# Reshaping a nanobody against a PadR family regulator

The starting design was a 126-residue nanobody that sat with all three CDR loops against a PadR family transcriptional regulator from Pseudonocardiaceae. All structures and binding effects here were computed, and none was measured.

Target: MLGPKLTPLALMVLELLTERELHPYEMRQLLLERRRDRHVKITPGSLYRTVERLAEDGLIEVVETSRAGRRPERTVYMVTEAGSDGYAEQLREMLAIPADEYPQFPAVLACVHYLSKEDALTGLNQRRMQLEAGVAAYDAVIERLGKGEAPPVFWIDVQYRQAMQLAELRWVEQTIDDLTWDRLDWPAGEER

Starting nanobody: QVQLQESGGGLVQAGGSLRLSCAASGNIRLIMVMGWYRQAPGKERELVASIIGRGRTNYADSVKGRFTISRDNAKNTVYLQMNSLKPEDTAVYYCAAASDPLRFFLLKDDPDSGYWGQGTQVTVSS

Predicted structure:
Amino acid sequence: MLGPKLTPLALMVLELLTERELHPYEMRQLLLERRRDRHVKITPGSLYRTVERLAEDGLIEVVETSRAGRRPERTVYMVTEAGSDGYAEQLREMLAIPADEYPQFPAVLACVHYLSKEDALTGLNQRRMQLEAGVAAYDAVIERLGKGEAPPVFWIDVQYRQAMQLAELRWVEQTIDDLTWDRLDWPAGEER
Amino acid sequence: QVQLQESGGGLVQAGGSLRLSCAASGNIRLIMVMGWYRQAPGKERELVASIIGRGRTNYADSVKGRFTISRDNAKNTVYLQMNSLKPEDTAVYYCAAASDPLRFFLLKDDPDSGYWGQGTQVTVSS
Repeated sequence: MLGPKLTPLALMVLELLTERELHPYEMRQLLLERRRDRHVKITPGSLYRTVERLAEDGLIEVVETSRAGRRPERTVYMVTEAGSDGYAEQLREMLAIPADEYPQFPAVLACVHYLSKEDALTGLNQRRMQLEAGVAAYDAVIERLGKGEAPPVFWIDVQYRQAMQLAELRWVEQTIDDLTWDRLDWPAGEER
Repeated sequence: QVQLQESGGGLVQAGGSLRLSCAASGNIRLIMVMGWYRQAPGKERELVASIIGRGRTNYADSVKGRFTISRDNAKNTVYLQMNSLKPEDTAVYYCAAASDPLRFFLLKDDPDSGYWGQGTQVTVSS
């Protein structure tokens, strides 16, 4: 785990521990109930490693050592003062400064010219249908959350995710249209 | 299972004060948000106050400055101190609890998002 930088999973674990002391089993349950799996893949292994690294870095500490030498998933942790300060500092920095992320789709697009135009259109149309379904699912969630009394700040991440899916959908739609009407040239003579 | 037990309701004169308590029992370690809703006769249940974790609080505009929510983590009990009570505060007050803020606010429309108490009557006479 990085010294001054937090992974998204580490950030979310620290958020929980600012609220109360927890053991990793409880952390995993809360992360899933809060739907944090929308933002990171959560496995028992990745969670236990994250907790271990946070403790090594002094951001969290064991509240009570069981006399039986309990397994890591049963050890109770609390946030330290350094952990609380580090959480707030990292949250501010991660909000303000874009990370270097390497999403798969742009990399695929850089190589897409290797496919035939027909195969590219087939794939993009399939992707469009998946994105349309995803946007529609977010519409339902957002409509429900908007009926409630929760301030939007508690679900602004849901709004962001839909906005990004919609932007990708619009790009895919435009690209399909450009290919269909020959506004985007394709390499001649290769059939795959 | 989580059980919520309210206490402290009753009849009070306008301008008076009451303190409500809600004790949580059962599988409470995953309860991160507790708070209060109220329902006046003929009206929909509405949020009064919530407390997240160790002390982040939220209040309905109608009670800001008059009501104070607090939590005793050792006793797993949340309190609502209600001062300067008005007749329009007359309602059944329900304790509620959930694992996170979104689930807590969803309780109004989806009772399976968390837990409710049975309610305690508060009556403010003019």

Numbering runs sequentially along each chain, without an antibody scheme. CDR1 and CDR2 lay mainly against the target's Glu19 to Leu30 stretch, while CDR3 reached Glu33, Arg34 and a second region from Arg144 to Trp155. Each change below was made in the nanobody and compared with the parent, the best design up to that point.

## Arg29→Lys

Arg29 in CDR1 formed a salt bridge with the target's Glu26 and a hydrogen bond to the Glu21 backbone, despite lying near the like-charged Arg20. Lysine gave a predicted loss. No reliable pose emerged, but the result suggests that charge alone cannot replace arginine's broad hydrogen-bonding tip.

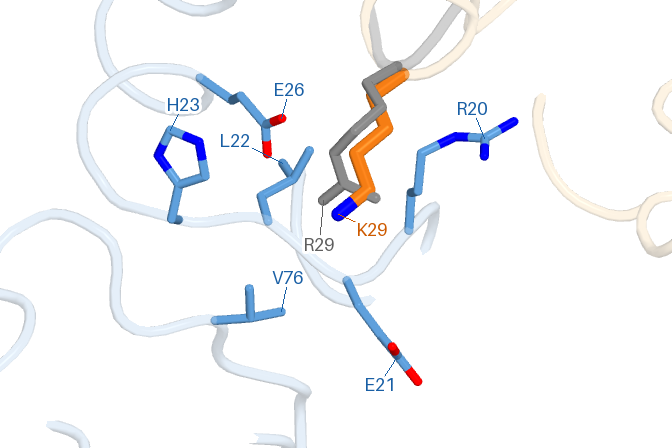
Arg29→Lys near Arg20, Glu21 and Glu26, with the old side chain gray, the new one orange and target residues blue. Throughout, dashed lines are the polar contacts of just the one model drawn; the discussion ignores those that don't recur across predictions.

## Ile52→Lys

Ile52 in CDR2 rested against the target's Phe154. With lysine, predicted binding was far weaker. The pose was uncertain, though burying a charge in a hydrophobic contact is a plausible cost.

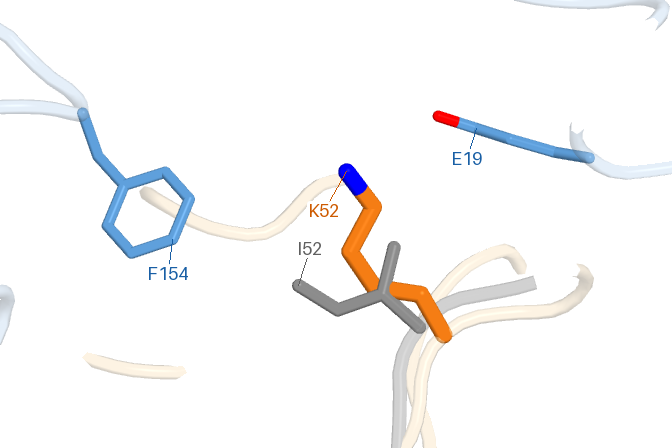
Ile52→Lys, laid onto the parent's pose, beside target Glu19 and Phe154.

## Leu30→Tyr

The nanobody's Leu30, in CDR1, nestled against Glu26, Gln29 and Leu30 of a target helix. Tyrosine scored below the parent. This design could not be placed with confidence either; the ring may be too bulky here.

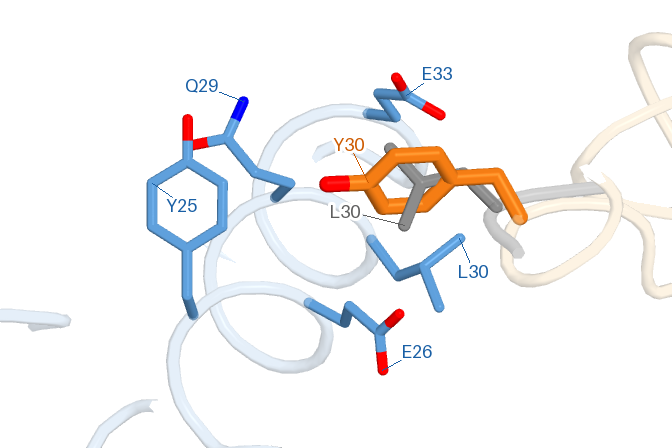
Leu30→Tyr against target Glu26, Gln29 and Leu30.

## Asn58→Tyr/Ser113→Ile

Neither Asn58 in CDR2 nor Ser113 in CDR3 had a lasting target contact. Together the changes brought a predicted gain, and this design became the parent. Tyr58 met the target's Pro151, while Ile113 made no consistent contact. Aromatic rings pack well on proline, a possible explanation, but neither change was tested alone.

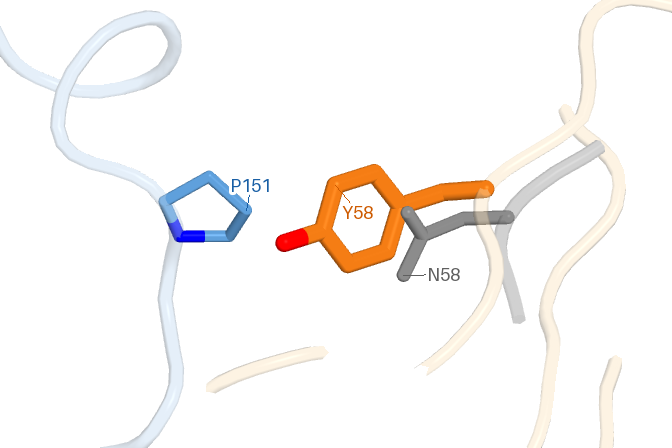
Asn58→Tyr beside target Pro151.

## Leu106→Asn

Leu106 in CDR3 leaned on the target's Leu145. Predicted binding was weaker with asparagine. It only grazed Leu145, Gly148 and Glu149, and although the nanobody's Leu102 gained contact with Phe154, a polar amide was probably a poor substitute for leucine against leucine.

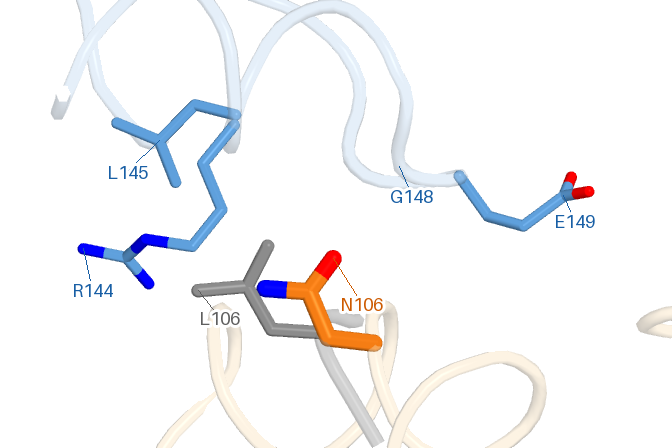
Leu106→Asn near target Leu145, Gly148 and Glu149.

## Ser99→Trp/Arg103→Thr

In CDR3, Ser99 hydrogen-bonded to the target's Glu33 and, through its backbone, to Arg34, while Arg103 bonded to the Glu33 backbone. The pair scored below the parent. Trp99 merely lay against Glu33, and Thr103 lost touch. A new bond from the nanobody's Asp109 to the target's Gly148 backbone apparently could not offset the missing ones.

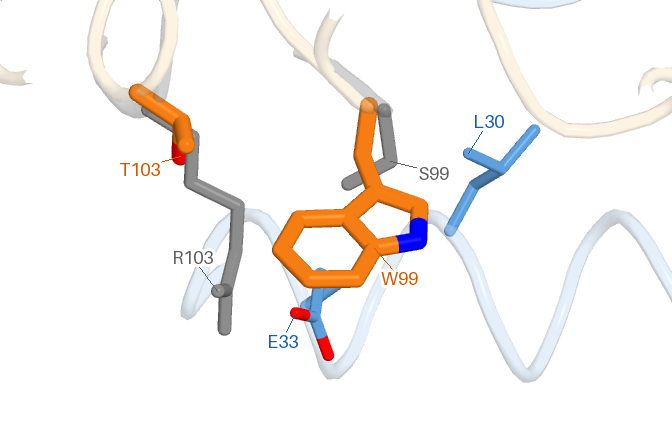
Ser99→Trp/Arg103→Thr near target Leu30 and Glu33.

## Pro101→Ile

Pro101 in CDR3 sat on the target's Phe154. Isoleucine made predicted binding stronger and was carried forward. It kept that contact, the nanobody's Tyr58 and Leu102 also packed against Phe154, and Ile52 reached the target's Glu19. The larger side chain seems to have tightened a hydrophobic cluster around the ring.

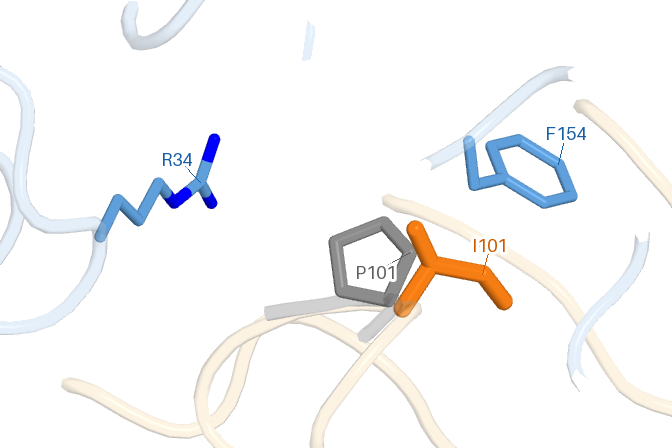
Pro101→Ile beside target Arg34 and Phe154.

## Asp100→Thr

Asp100 in CDR3 lay against the target's Arg34. The result with threonine was a predicted loss. Thr100 touched both Glu33 and Arg34, but backbone hydrogen bonds from the nanobody's Ser99 to Arg34 and Arg54 to Glu19 disappeared. A negative charge may suit this spot beside an arginine.

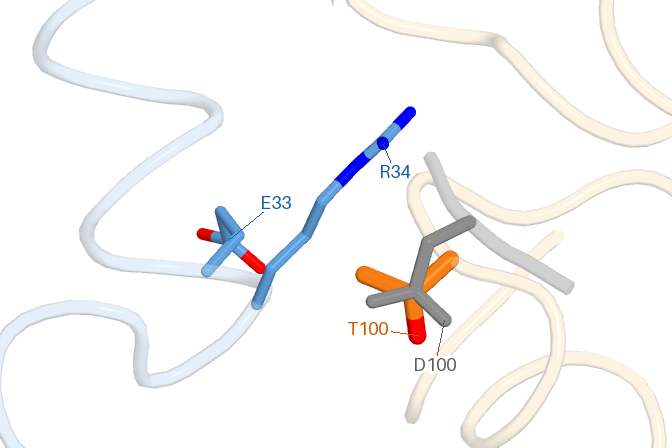
Asp100→Thr beside target Glu33 and Arg34.

## Ile101→Val

Ile101 belonged to the cluster on the target's Phe154. Valine, one carbon smaller, scored below it. Val101 still touched the ring, but the nanobody's Tyr58 no longer did, and Ile52 left the target's Glu19. As with proline, the side chain was perhaps too short to support its neighbors.

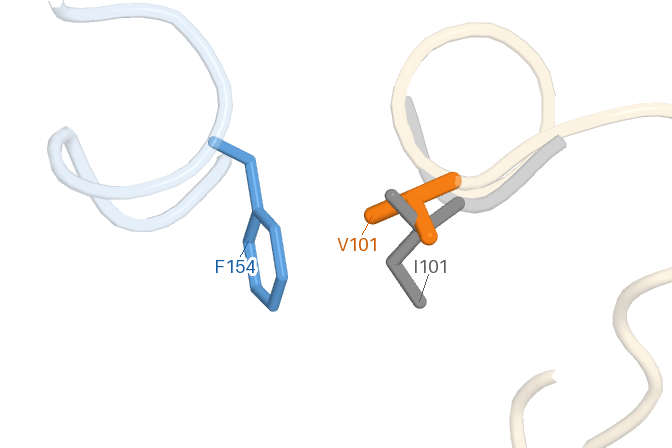
Ile101→Val against target Phe154.

## Leu30→Ser/Pro111→Gly

The nanobody's Leu30 covered target Glu26, Gln29 and Leu30, whereas Pro111 in CDR3 had no regular partner. Changing both weakened predicted binding. Ser30 only brushed the target's Arg20, and Gly111 stayed unengaged. Lost helix packing could be responsible, as could a floppier CDR3.

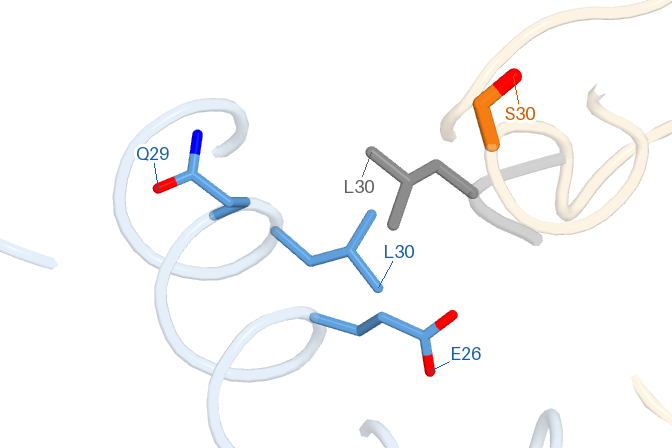
Leu30→Ser near target Glu26, Gln29 and Leu30.

## Ile101→Pro/Leu106→Gly

Ile101 touched the target's Phe154, and Leu106 now spanned Arg144 and Leu145. This combination produced a predicted loss. Pro101 stayed on Phe154, but Gly106 held no contact, and the salt bridge from the nanobody's Asp110 to Arg144 broke. Both changes removed hydrophobic bulk, so either may have contributed.

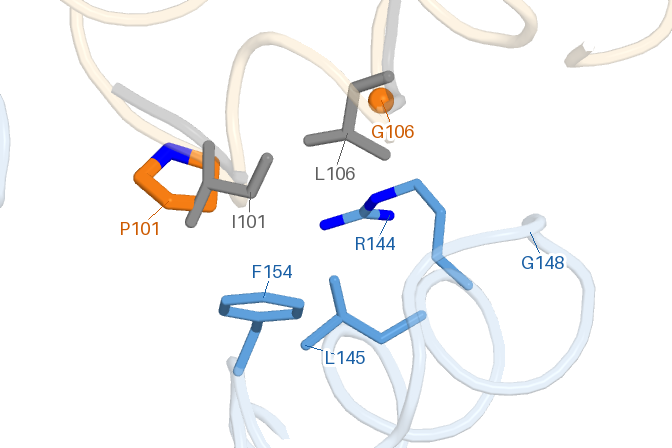
Ile101→Pro/Leu106→Gly with target Arg144, Leu145 and Phe154.

## Arg29→Asn/Tyr58→His

Arg29 bonded to the target's Glu21 and Glu26, and Tyr58 rested on Phe154. The design scored far below the parent. Asn29 touched Glu26 without a salt bridge, the nanobody's Leu30 slipped off Glu26, and His58 lay on Pro151 instead. Losing arginine's bonds probably mattered, though histidine's share is unknown.

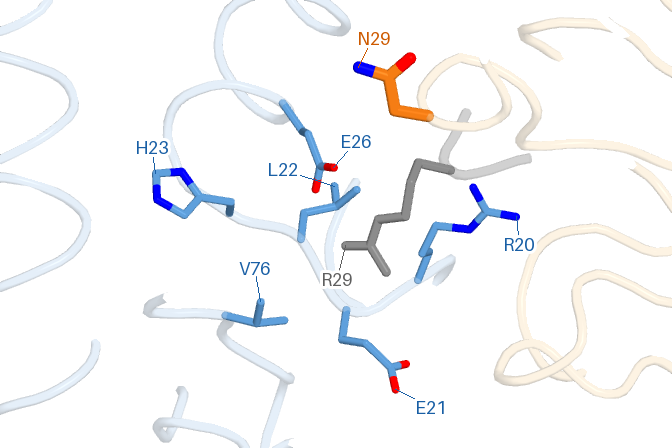
Arg29→Asn near target Glu21 and Glu26.

## Arg29→Ser

Here Arg29, with its bonds to target Glu21 and Glu26, was changed alone. The predicted loss was large. Ser29 still touched Glu26 but made neither bond. The nanobody's Leu30 also left Glu26, Arg54 lost its backbone bond to Glu19, and Tyr58 left Phe154, suggesting that arginine steadied the wider interface.

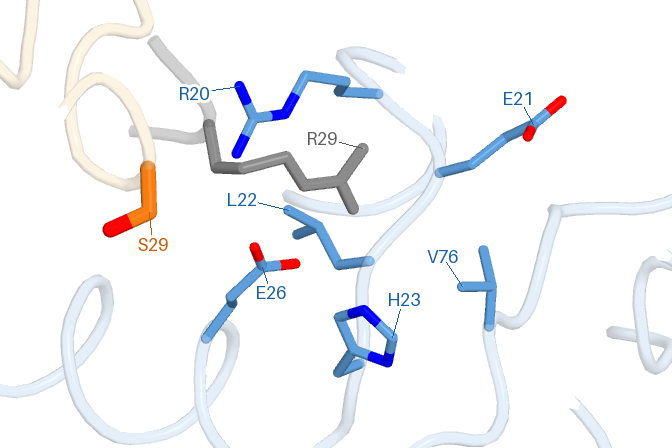
Arg29→Ser near target Glu21 and Glu26.

## Arg29→Phe/Tyr58→Ile

Two hydrophobic residues replaced Arg29, partner of target Glu21 and Glu26, and Tyr58, partner of Phe154. Predicted binding came out weaker. Ile58 kept Phe154, and Arg103 regained its bond to the target's Glu33 backbone. Phe29 spread over target Glu26, Gln29 and Leu30, while the nanobody's Leu30 and Ile52 lost contacts. The ring may have displaced its neighbor without replacing arginine's bonds, but the two changes cannot be separated.

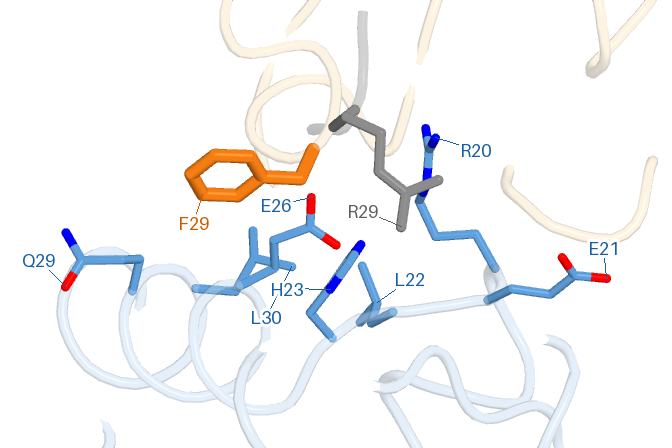
Arg29→Phe against target Glu26, Gln29 and Leu30.

## Gly53→Lys

Gly53 in CDR2 just skimmed the target's Glu19. Adding a lysine side chain led to a predicted loss. It settled against the target's positive Arg20, while the nanobody's Met32 lost target Glu19 and Leu30, and Ile52 lost Glu19. Repulsion and crowding are both plausible causes.

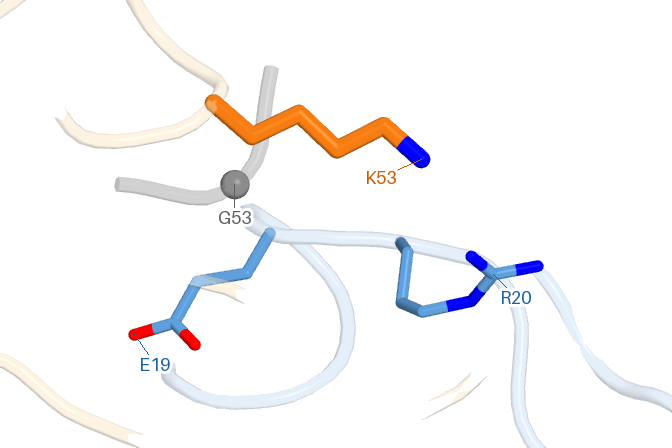
Gly53→Lys beside target Glu19 and Arg20.

## Asp109→Leu

Asp109 in CDR3 made only glancing contact with the target's Lys147 and Gly148. Leucine scored above the parent and took its place. Leu109 packed against both residues, and the nanobody's Lys108 gained Gly148, although Arg54 lost its backbone bond to Glu19. Lysine's hydrocarbon stem and glycine's exposed backbone likely offered leucine a good surface at this helix end.

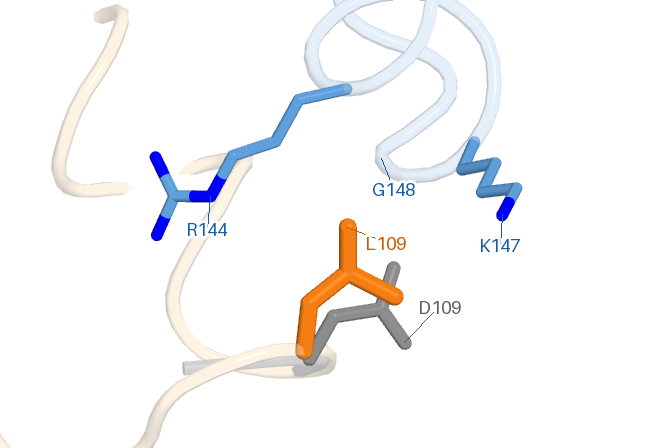
Asp109→Leu beside target Lys147 and Gly148.

## Arg54→Lys

Arg54 in CDR2 now hydrogen-bonded to the backbone of the target's Leu17. Lysine left predicted binding essentially unchanged, so the parent was kept. Lys54 gave up the bond and hardly reached Glu19, which suggests that the bond contributed little.

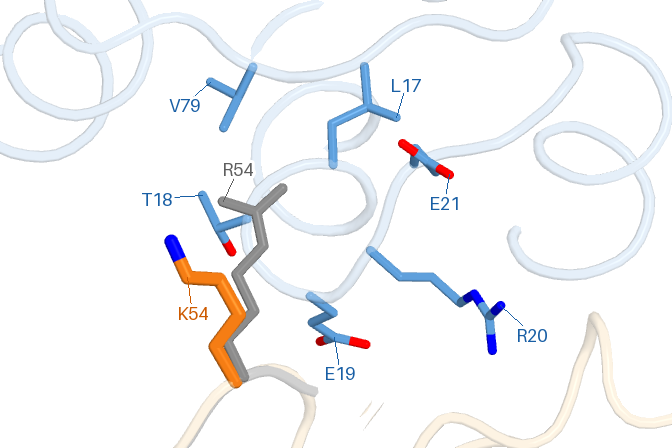
Arg54→Lys near target Leu17 and Glu19.

## The final design

The best design carried Asn58→Tyr/Pro101→Ile/Asp109→Leu/Ser113→Ile. Its predicted binding was far stronger than the starting design's, with moderate confidence in the modelled interface.

Final nanobody: QVQLQESGGGLVQAGGSLRLSCAASGNIRLIMVMGWYRQAPGKERELVASIIGRGRTYYADSVKGRFTISRDNAKNTVYLQMNSLKPEDTAVYYCAAASDILRFFLLKLDPDIGYWGQGTQVTVSS

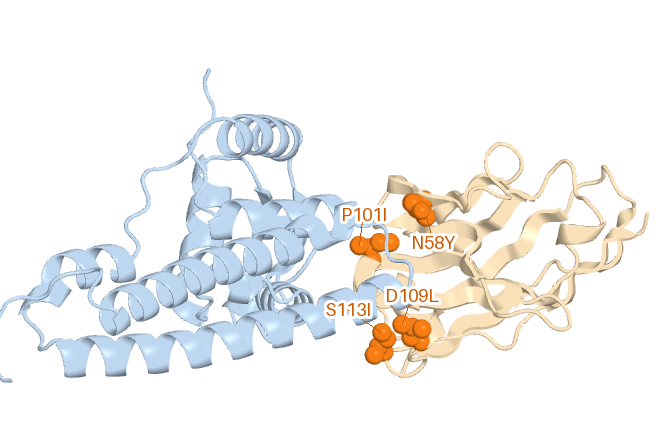
The final complex, with the target pale blue, the nanobody pale orange and the side chains that differ from the start as orange spheres.

## What this target wants

The predictions favor a hydrophobic CDR3 face over the target's Leu145, Pro151, Phe154 and Trp155. On the nanobody, that means isoleucine at 101 over proline or valine, and leucine at 106 over asparagine, alongside the untested Leu102 and Phe105. Leucine at 109 extends the packing to target Lys147 and Gly148, near salt bridges from Lys108 to target Glu149 and Asp110 to target Arg144. Tyr58 fits against the target's Pro151, though it was only introduced together with Ile113.

At the other end, the predictions favor arginine at nanobody position 29, bonded to target Glu21 and Glu26, and a medium-sized hydrophobic residue such as leucine at 30. Ser99 and Asp100 are worth keeping against target Glu33 and Arg34, while position 54 tolerates lysine as well as arginine. The changes to avoid are lysine at 52 or 53, shrinking the hydrophobic side chains of CDR3, and giving up Arg29.